# Side-chain substitutions in a minibinder against a Streptomyces DUF6461 protein

A surface that mixes oily and charged groups poses a chemical problem: a binder must shield the hydrophobic side chains from water without stranding polar groups that need partners. The site considered here, on a DUF6461 domain-containing protein from Streptomyces, spread such a mixture across strands, loops and a little helix.

Target sequence: MINDGLQWLPEVFPLGFTVTFARALAIDDMVTRMGGDPSSLSPLTRVHAEKLELENRDAGPVVRFGEANNWAFAVESWGAVGSRSDVICRVSISTEAVAATVTASATKSLTYAKNGEIFCRFDADVPQFRKGTHSDVLLPHMERAGLMSLETEDVNTRLAMLAVAEAAFDLTLPRNLVARGELVGTRLAG

Starting minibinder, 65 residues: MTREEEIEALLEELIYVAINGDKGDPEVRKAIPDIMFELIDLVDFDDFADLMNFFRGIRIYLKYN

A model of the two together, with the target as the first chain:
């Protein structure tokens, strides 16, 4: 299996993205936990999902789902459903969940939840200010990725944040499938 | 004092110390992160992104002033 990691995401989604992962969760269960209807899933390319979302922005985001390396995943082009506190907590029940959000307005957020509880959330540009019941749990990875350096202006914090997710959780997304292939997707109720 | 009133009071204090404090004073340098951590404990997770955008602004201001 090709291991593309996550650091390619800004190239494919230059206007932002949210990717959400749940360890060892069935895709239909992840869809349900995120507020979707698994019976409404259909194959969508990235461009098709983005077009559907833009055609009716008030109807909620169009999200695509898959599985890689024993993690179910969800990909959003402009939404941030997976990073909502109620959503990621629900996705994490009986498992672990990770969400990475990059917005056009400069948010670079990583959230780790386990069994209904947010362990750690941080913004990559102010990483010393973490929130959660285990807010230091990712700190060794954050230090290795260079996020805790005094010379942060030489660090691409967006890529360093994604490197934390890769290192701490062994996360990957198949670049060609996500960028150009078809994944099952549906609109979420927002 | 409500949680919202406490948050607003801490934000006002943070702005005051960041703008008017002597950055060479170790007590000022300690006070700024102390206030920031109090704010983190008080805000909801869904307000965290807005707080971090504000903190980033404070850090940029302090770097150039």
């Amino acid at each position: 299996m090709i291991n593309d990691g996550l650091q390619w995401l800004p190239e494919v989604f230059p206007l932002g993205f949210t990717v959400t992962f749940a360890r060892a969760l069935a895709i239909d269960d992840m869809v349900t936990r995120m507020g979707g209807d698994p019976s409404s899933l259909s194959p969508l390319t990235r461009v098709h999902a983005e077009k559907l979302e833009l055609e009716n922005r008030d109807a909620g985001p169009v999200v695509r789902f898959g599985e890689a390396n024993n993690w179910a995943f969800a990909v959003e082009s402009w939404g941030a459903v997976g990073s909502r506190s109620d959503v990621i907590c629900r996705v994490s029940i009986s498992t672990e969940a990770v969400a990475a959000t990059v917005t056009a307005s400069a948010t670079k957020s990583l959230t780790y939840a386990k069994n209904g509880e947010i362990f750690c959330r941080f913004d990559a540009d102010v990483p010393q200010f973490r929130k959660g019941t285990h807010s230091d749990v990712l700190l060794p990875h954050m230090e290795r990725a260079g996020l805790m350096s005094l010379e942060t202006e030489d660090v691409n914090t967006r890529l360093a944040m994604l490197a934390v997710a890769e290192a701490a959780f062994d996360l990957t997304l198949p670049r060609n499938l996500v960028a150009r292939g078809e994944l099952v997707g549906t609109r979420l109720a927002g | 004092m409500t949680r919202e009133e406490e948050i607003e009071a801490l934000l006002e204090e943070l702005i005051y110390v960041a703008i008017n404090g002597d950055k060479g004073d170790p007590e000022v340098r300690k006070a700024i992160p102390d206030i920031m951590f109090e704010l983190i404990d008080l805000v909801d997770f869904d307000d965290f992104a807005d707080l971090m955008n504000f903190f980033r602004g404070i850090r940029i201001y302090l770097k150039y002033n």

Nothing was measured in a laboratory; every structure and outcome was computed.

In the starting model, binder helices 2 and 3 lay against a target strand carrying Arg121, Phe122 and Asp123, and the following loop carrying Asp125, Val126, Phe129 and Lys131. Each mutant was made from, and compared with, the best binder so far, called the incumbent.

## Met36Val

The Met36Val substitution was predicted to compromise affinity severely. Met36, in helix 2, had rested against target Phe129, and with valine no reliable binding arrangement emerged. Valine is shorter and branches near the backbone, so it probably could not reach the ring, and it also suits helices less well. Methionine stayed.

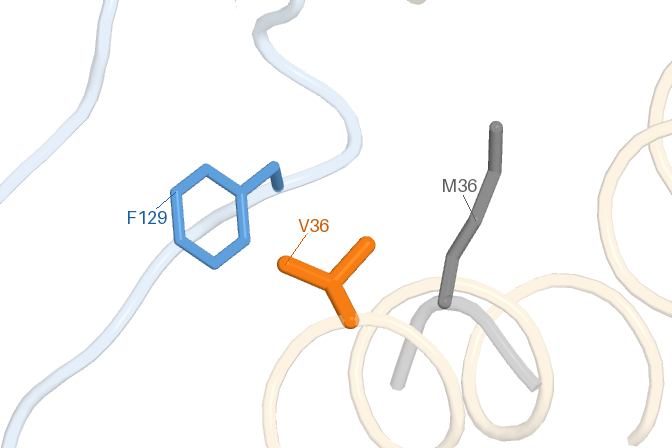
Met36Val beside target Phe129, with the old side chain gray, the new one orange and the target blue. In every panel, a dashed line is a polar contact in that particular model; the text goes by what most predictions agree on, which may be fewer bonds.

## Ile40Thr

Ile40Thr made the design bind better in the prediction. Isoleucine, in helix 2, had touched target Phe129 and Lys131 and formed a backbone hydrogen bond to the lysine. Threonine kept that bond and the Phe129 contact but gave up the packing against Lys131, while binder Asp41 gained its own backbone hydrogen bond to Lys131. The smaller side chain may have let the helix end settle more favorably against the target loop. This mutant became the incumbent.

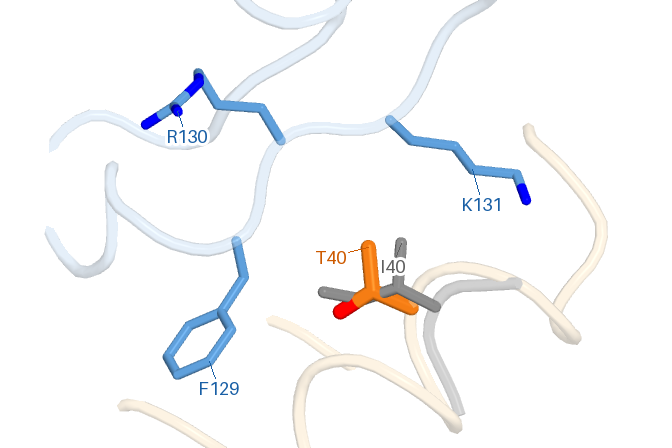
Ile40Thr with target Phe129, Arg130 and Lys131.

## Phe55Tyr

Modelling Phe55Tyr suggested better binding. Phenylalanine, in helix 3, had leaned on target Phe129 alone; tyrosine reached Val126 as well, and binder Phe48 also came into contact with Phe129. No hydrogen bond to the target appeared for the new hydroxyl, so closer hydrophobic packing seemed the likelier cause. Tyr55 was carried forward with Thr40.

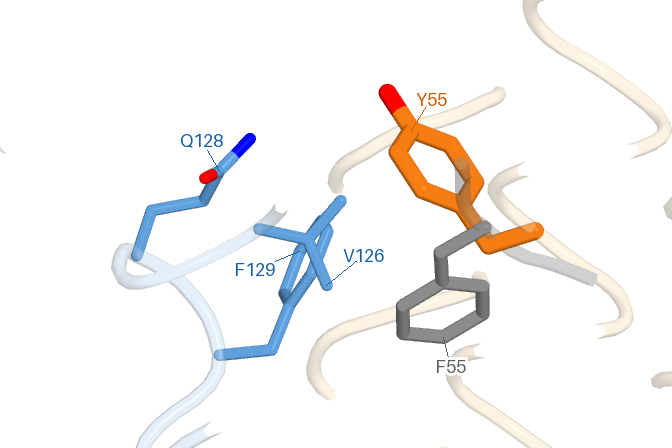
Phe55Tyr with target Val126, Gln128 and Phe129.

## Phe48Asp

When Phe48Asp was introduced, the computed verdict for binding was severe impairment. The ring of Phe48, in helix 3, had nestled among target Arg121, Phe122, Phe129 and Lys131, whereas the mutant could not be placed with confidence. Arginine and lysine offer hydrocarbon stems as well as charged tips. Aspartate presumably lost the packing against those stems and was costly to strip of water, despite its complementary charge.

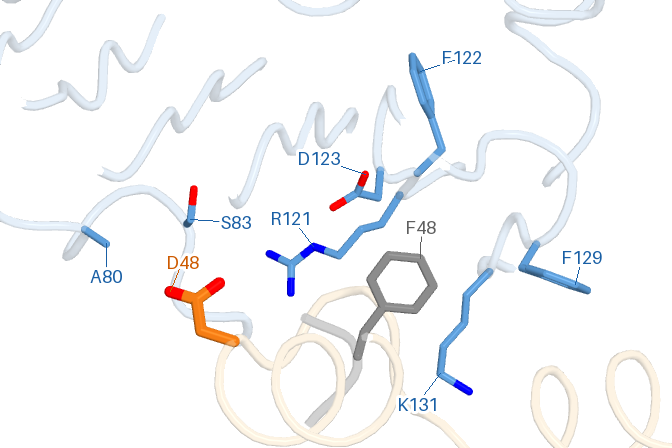
Phe48Asp laid onto the incumbent's pose, with target residues including Arg121, Phe122, Phe129 and Lys131.

## Leu42Glu

The Leu42Glu substitution left predicted affinity about the same. Leucine, in helix 2, had only grazed target Lys131, and glutamate made no lasting contact. A nearby opposite charge was therefore no guarantee of a salt bridge. The incumbent kept leucine.

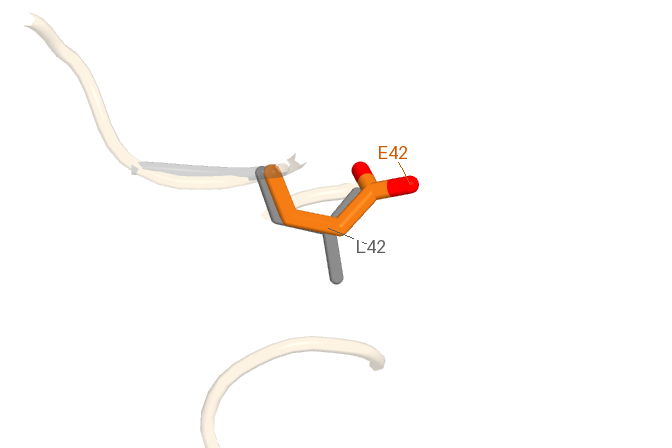
Leu42Glu, with no target residue close enough to be drawn.

## Phe48Ile

Phe48Ile made the modelled binding far worse. Where phenylalanine had bridged the target's strand and loop, isoleucine yielded no dependable complex. Since isoleucine is also hydrophobic, oiliness alone was apparently insufficient, and the reach and flat face of the ring probably mattered.

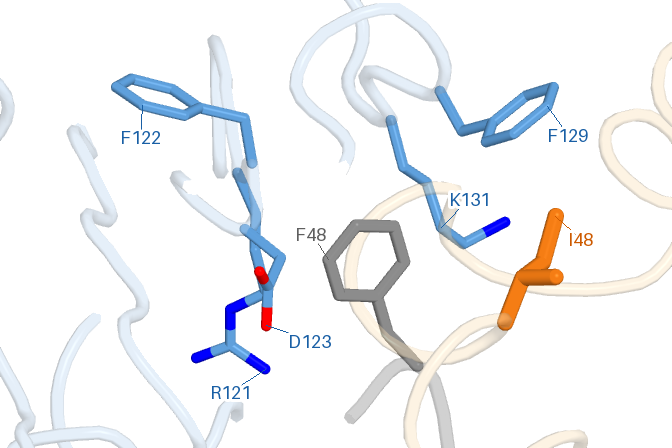
Phe48Ile laid onto the incumbent's pose, with target Arg121, Phe122, Asp123, Phe129 and Lys131.

## Phe48Gln

Evaluating Phe48Gln gave a prediction of much poorer binding. Again the binder had no trustworthy placement, so new contacts could not be read. Glutamine is neutral and fairly long, but its polar amide seemed a poor replacement for a ring beside target Phe122 and Phe129. Charged, aliphatic and neutral polar replacements had all fallen short, consistent with a need for aromatic shape, and Phe48 stayed.

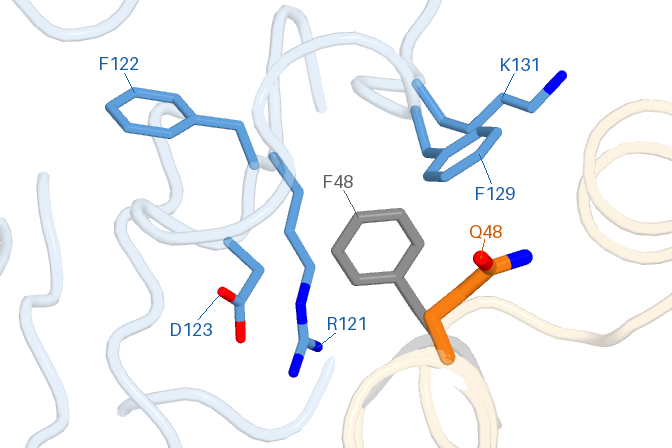
Phe48Gln with target Arg121, Phe122, Asp123, Phe129 and Lys131.

## Arg59Leu

With Arg59Leu, the predicted verdict for binding was essentially no change. In the incumbent, this helix 3 arginine donated a hydrogen bond to the backbone of target Asp125. Leucine merely brushed target Val126, while binder Phe37 picked up target Gln128. Either the hydrogen bond was worth little, as is common where water competes, or the new packing offset its loss. Arginine was retained.

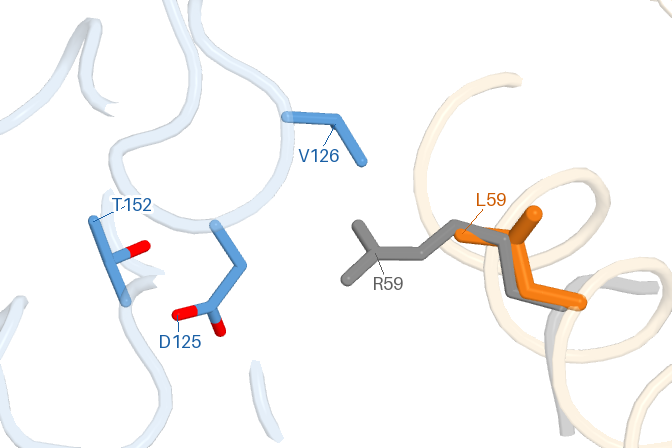
Arg59Leu with target Asp125, Val126 and Thr152.

## Phe45Asp

The Phe45Asp substitution sharply reduced predicted affinity. Phe45, at the start of helix 3, had fitted against target Ile118, Arg121, Lys131 and Gly132. Aspartate kept only the Ile118 contact and a backbone hydrogen bond to Arg121. Elsewhere, binder Pro33 gained packing against target Phe129, and binder Thr40 lost a contact with Lys131 that came and went between models. The surviving backbone bond suggested that the penalty came from losing the ring's packing or introducing a charge.

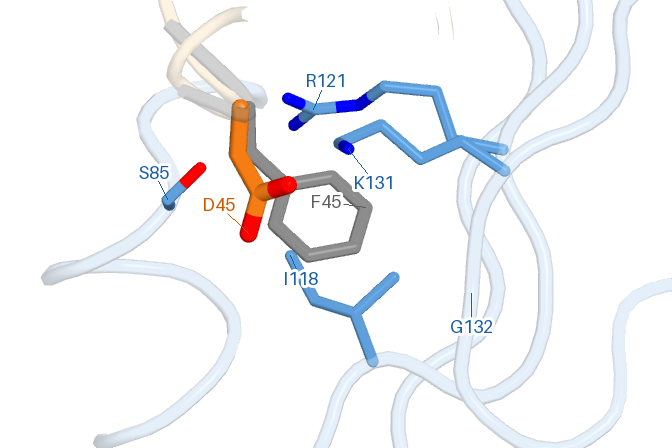
Phe45Asp with target Ser85, Ile118, Arg121, Lys131 and Gly132.

## Leu42Phe

Leu42Phe made the design bind far worse in the calculation. Leucine's glancing contact with target Lys131 gave way to no steady contact, and binder Thr40 came away from target Phe129. These small changes did not readily explain so large a drop. Because glutamate had been tolerated here, the bulky ring may have disturbed the binder's own packing.

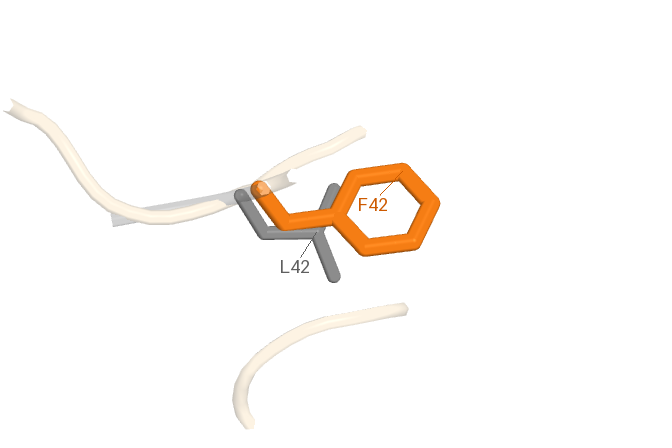
Leu42Phe, with no target residue near enough to appear.

## Ile19Glu

Modelling Ile19Glu suggested roughly unchanged binding. Neither side chain at this helix 1 position made a persistent contact with the target, which probably explained why a large chemical change mattered so little. The substitution was not carried forward.

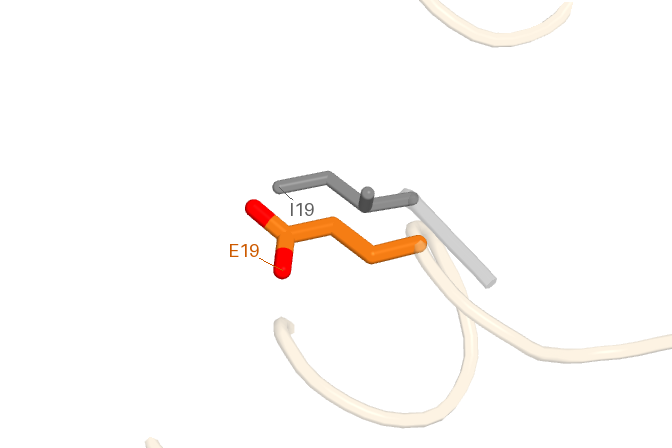
Ile19Glu, with no target residue within drawing range.

## Arg56Phe

When Arg56Phe was introduced, the expected effect on binding was a large impairment. Arg56, in helix 3, had formed salt bridges with target Asp123 and Asp125 in the starting design, but in the incumbent it only skimmed Ala106, Asp125 and Val126. With phenylalanine, the complex was no longer well defined. A rigid, uncharged ring presumably suited this acidic patch poorly.

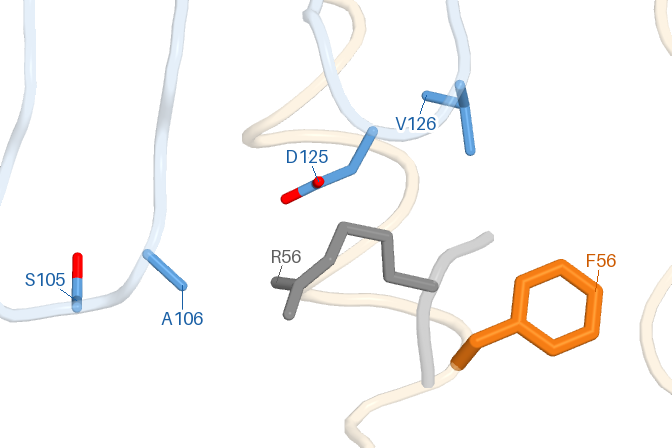
Arg56Phe laid onto the incumbent's pose, with target Ser105, Ala106, Asp125 and Val126.

## Arg56Lys

The Arg56Lys substitution boosted predicted affinity. In place of arginine's faint contacts, lysine formed salt bridges with target Asp123 and Asp125, hydrogen-bonded to the backbone of Ala106, and lay along Asp125 and Val126. Binder Phe37 gained target Gln128, while binder Thr40 lost its variable packing against Lys131. Both side chains are positive, so the advantage was probably geometric, with the compact ammonium group fitting where the broad guanidinium did not. Lys56 joined Thr40 and Tyr55 in the incumbent.

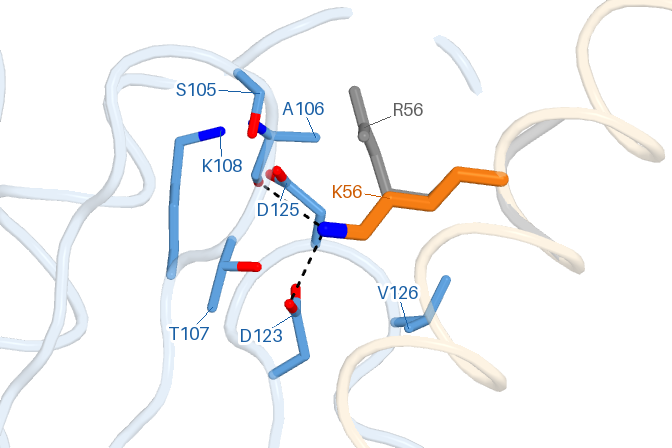
Arg56Lys with target residues including Ala106, Asp123, Asp125 and Val126.

## Phe45Lys

Phe45Lys made the computed binding much worse. Lysine preserved the backbone hydrogen bond to target Arg121 but exchanged all the ring's packing for a contact with Ser85. Binder Thr40 and Asp41 lost their backbone bonds to target Lys131, and Thr40 shifted from Phe129 to Lys131. A new salt bridge between Asp41 and Lys131 did not compensate. With either charge faring badly, position 45 appeared to need hydrophobic bulk.

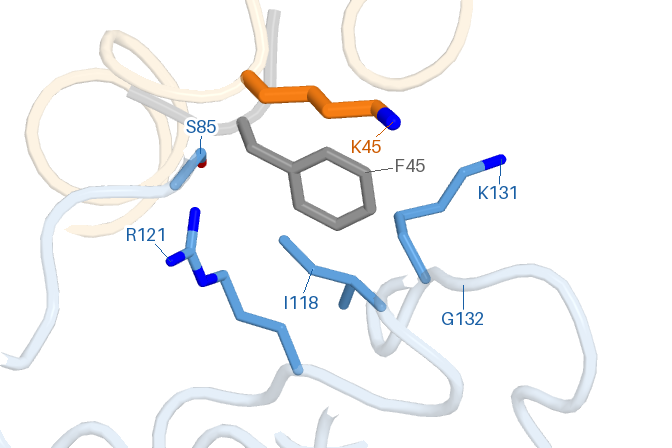
Phe45Lys with target Ser85, Ile118, Arg121, Lys131 and Gly132.

## Asp44Val

The prediction for Asp44Val pointed to poorer binding. Both side chains, in the loop between helices 2 and 3, made only marginal contact with target Lys131. Binder Arg59 gained packing against target Val126, and binder Thr40 lost Phe129. The contacts left the cause unclear, although aspartate often caps the start of a helix, which valine's side chain cannot do. Asp44 stayed.

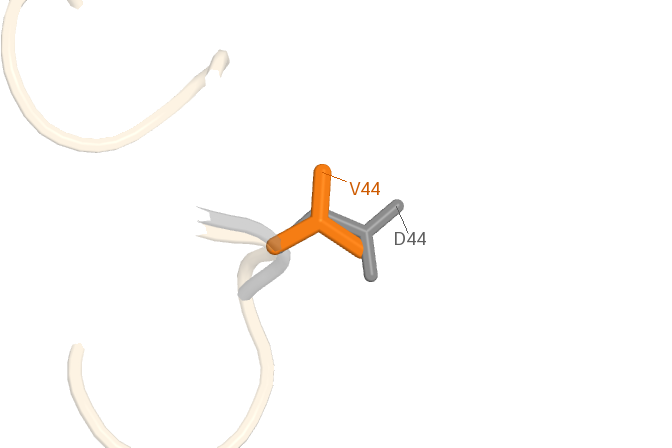
Asp44Val, with no target residue close enough to be shown.

## Phe37Lys

With Phe37Lys, the modelled verdict for binding was little change. Phenylalanine, in helix 2, had touched target Gln128 and Phe129. Lysine kept only Phe129, while binder Pro33 gained that same ring and binder Thr40 regained target Lys131. Lysine's hydrocarbon stem may have supplied enough of the packing. The incumbent stood.

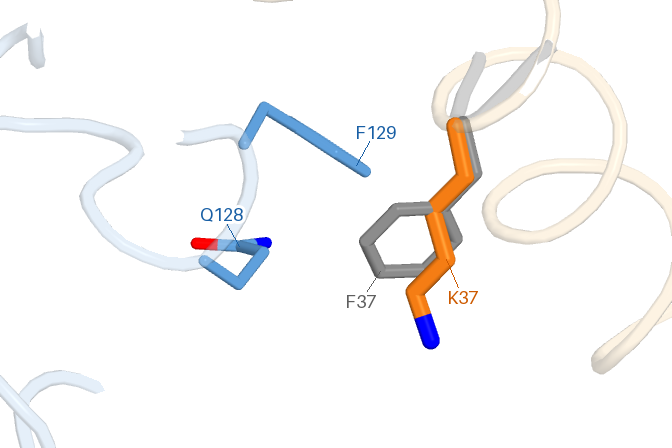
Phe37Lys with target Gln128 and Phe129.

## What this target wants from a binder

The best design was Ile40Thr + Phe55Tyr + Arg56Lys, which had a confidently modelled interface and was predicted to bind far better than the start.

Final sequence: MTREEEIEALLEELIYVAINGDKGDPEVRKAIPDIMFELTDLVDFDDFADLMNFYKGIRIYLKYN

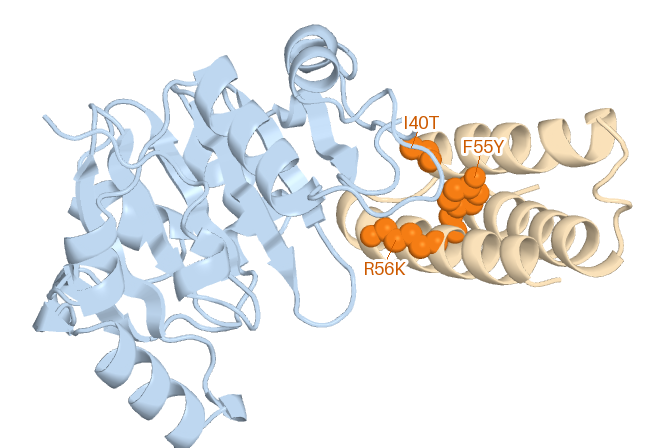
The whole final complex, with the target pale blue, the binder pale orange and the side chains that differ from the start as orange spheres.

The predictions favored phenylalanine at binder positions 45 and 48, against target Arg121 and Lys131, and a hydrophobic collar around target Phe129 that included the long Met36, the aromatic Tyr55 and the untested Met52. Beside this core, they preferred the smaller threonine at 40, with backbone hydrogen bonds from that stretch to target Lys131, along with aspartate at 44 and a lysine at 56 facing target Asp123 and Asp125.

They disfavored a short branched residue at 36, either charge at 45, non-aromatic replacements at 48, valine at 44, and phenylalanine at 42 or 56. Glutamate at 19 or 42, lysine at 37 and leucine at 59 were tolerated without predicted gain.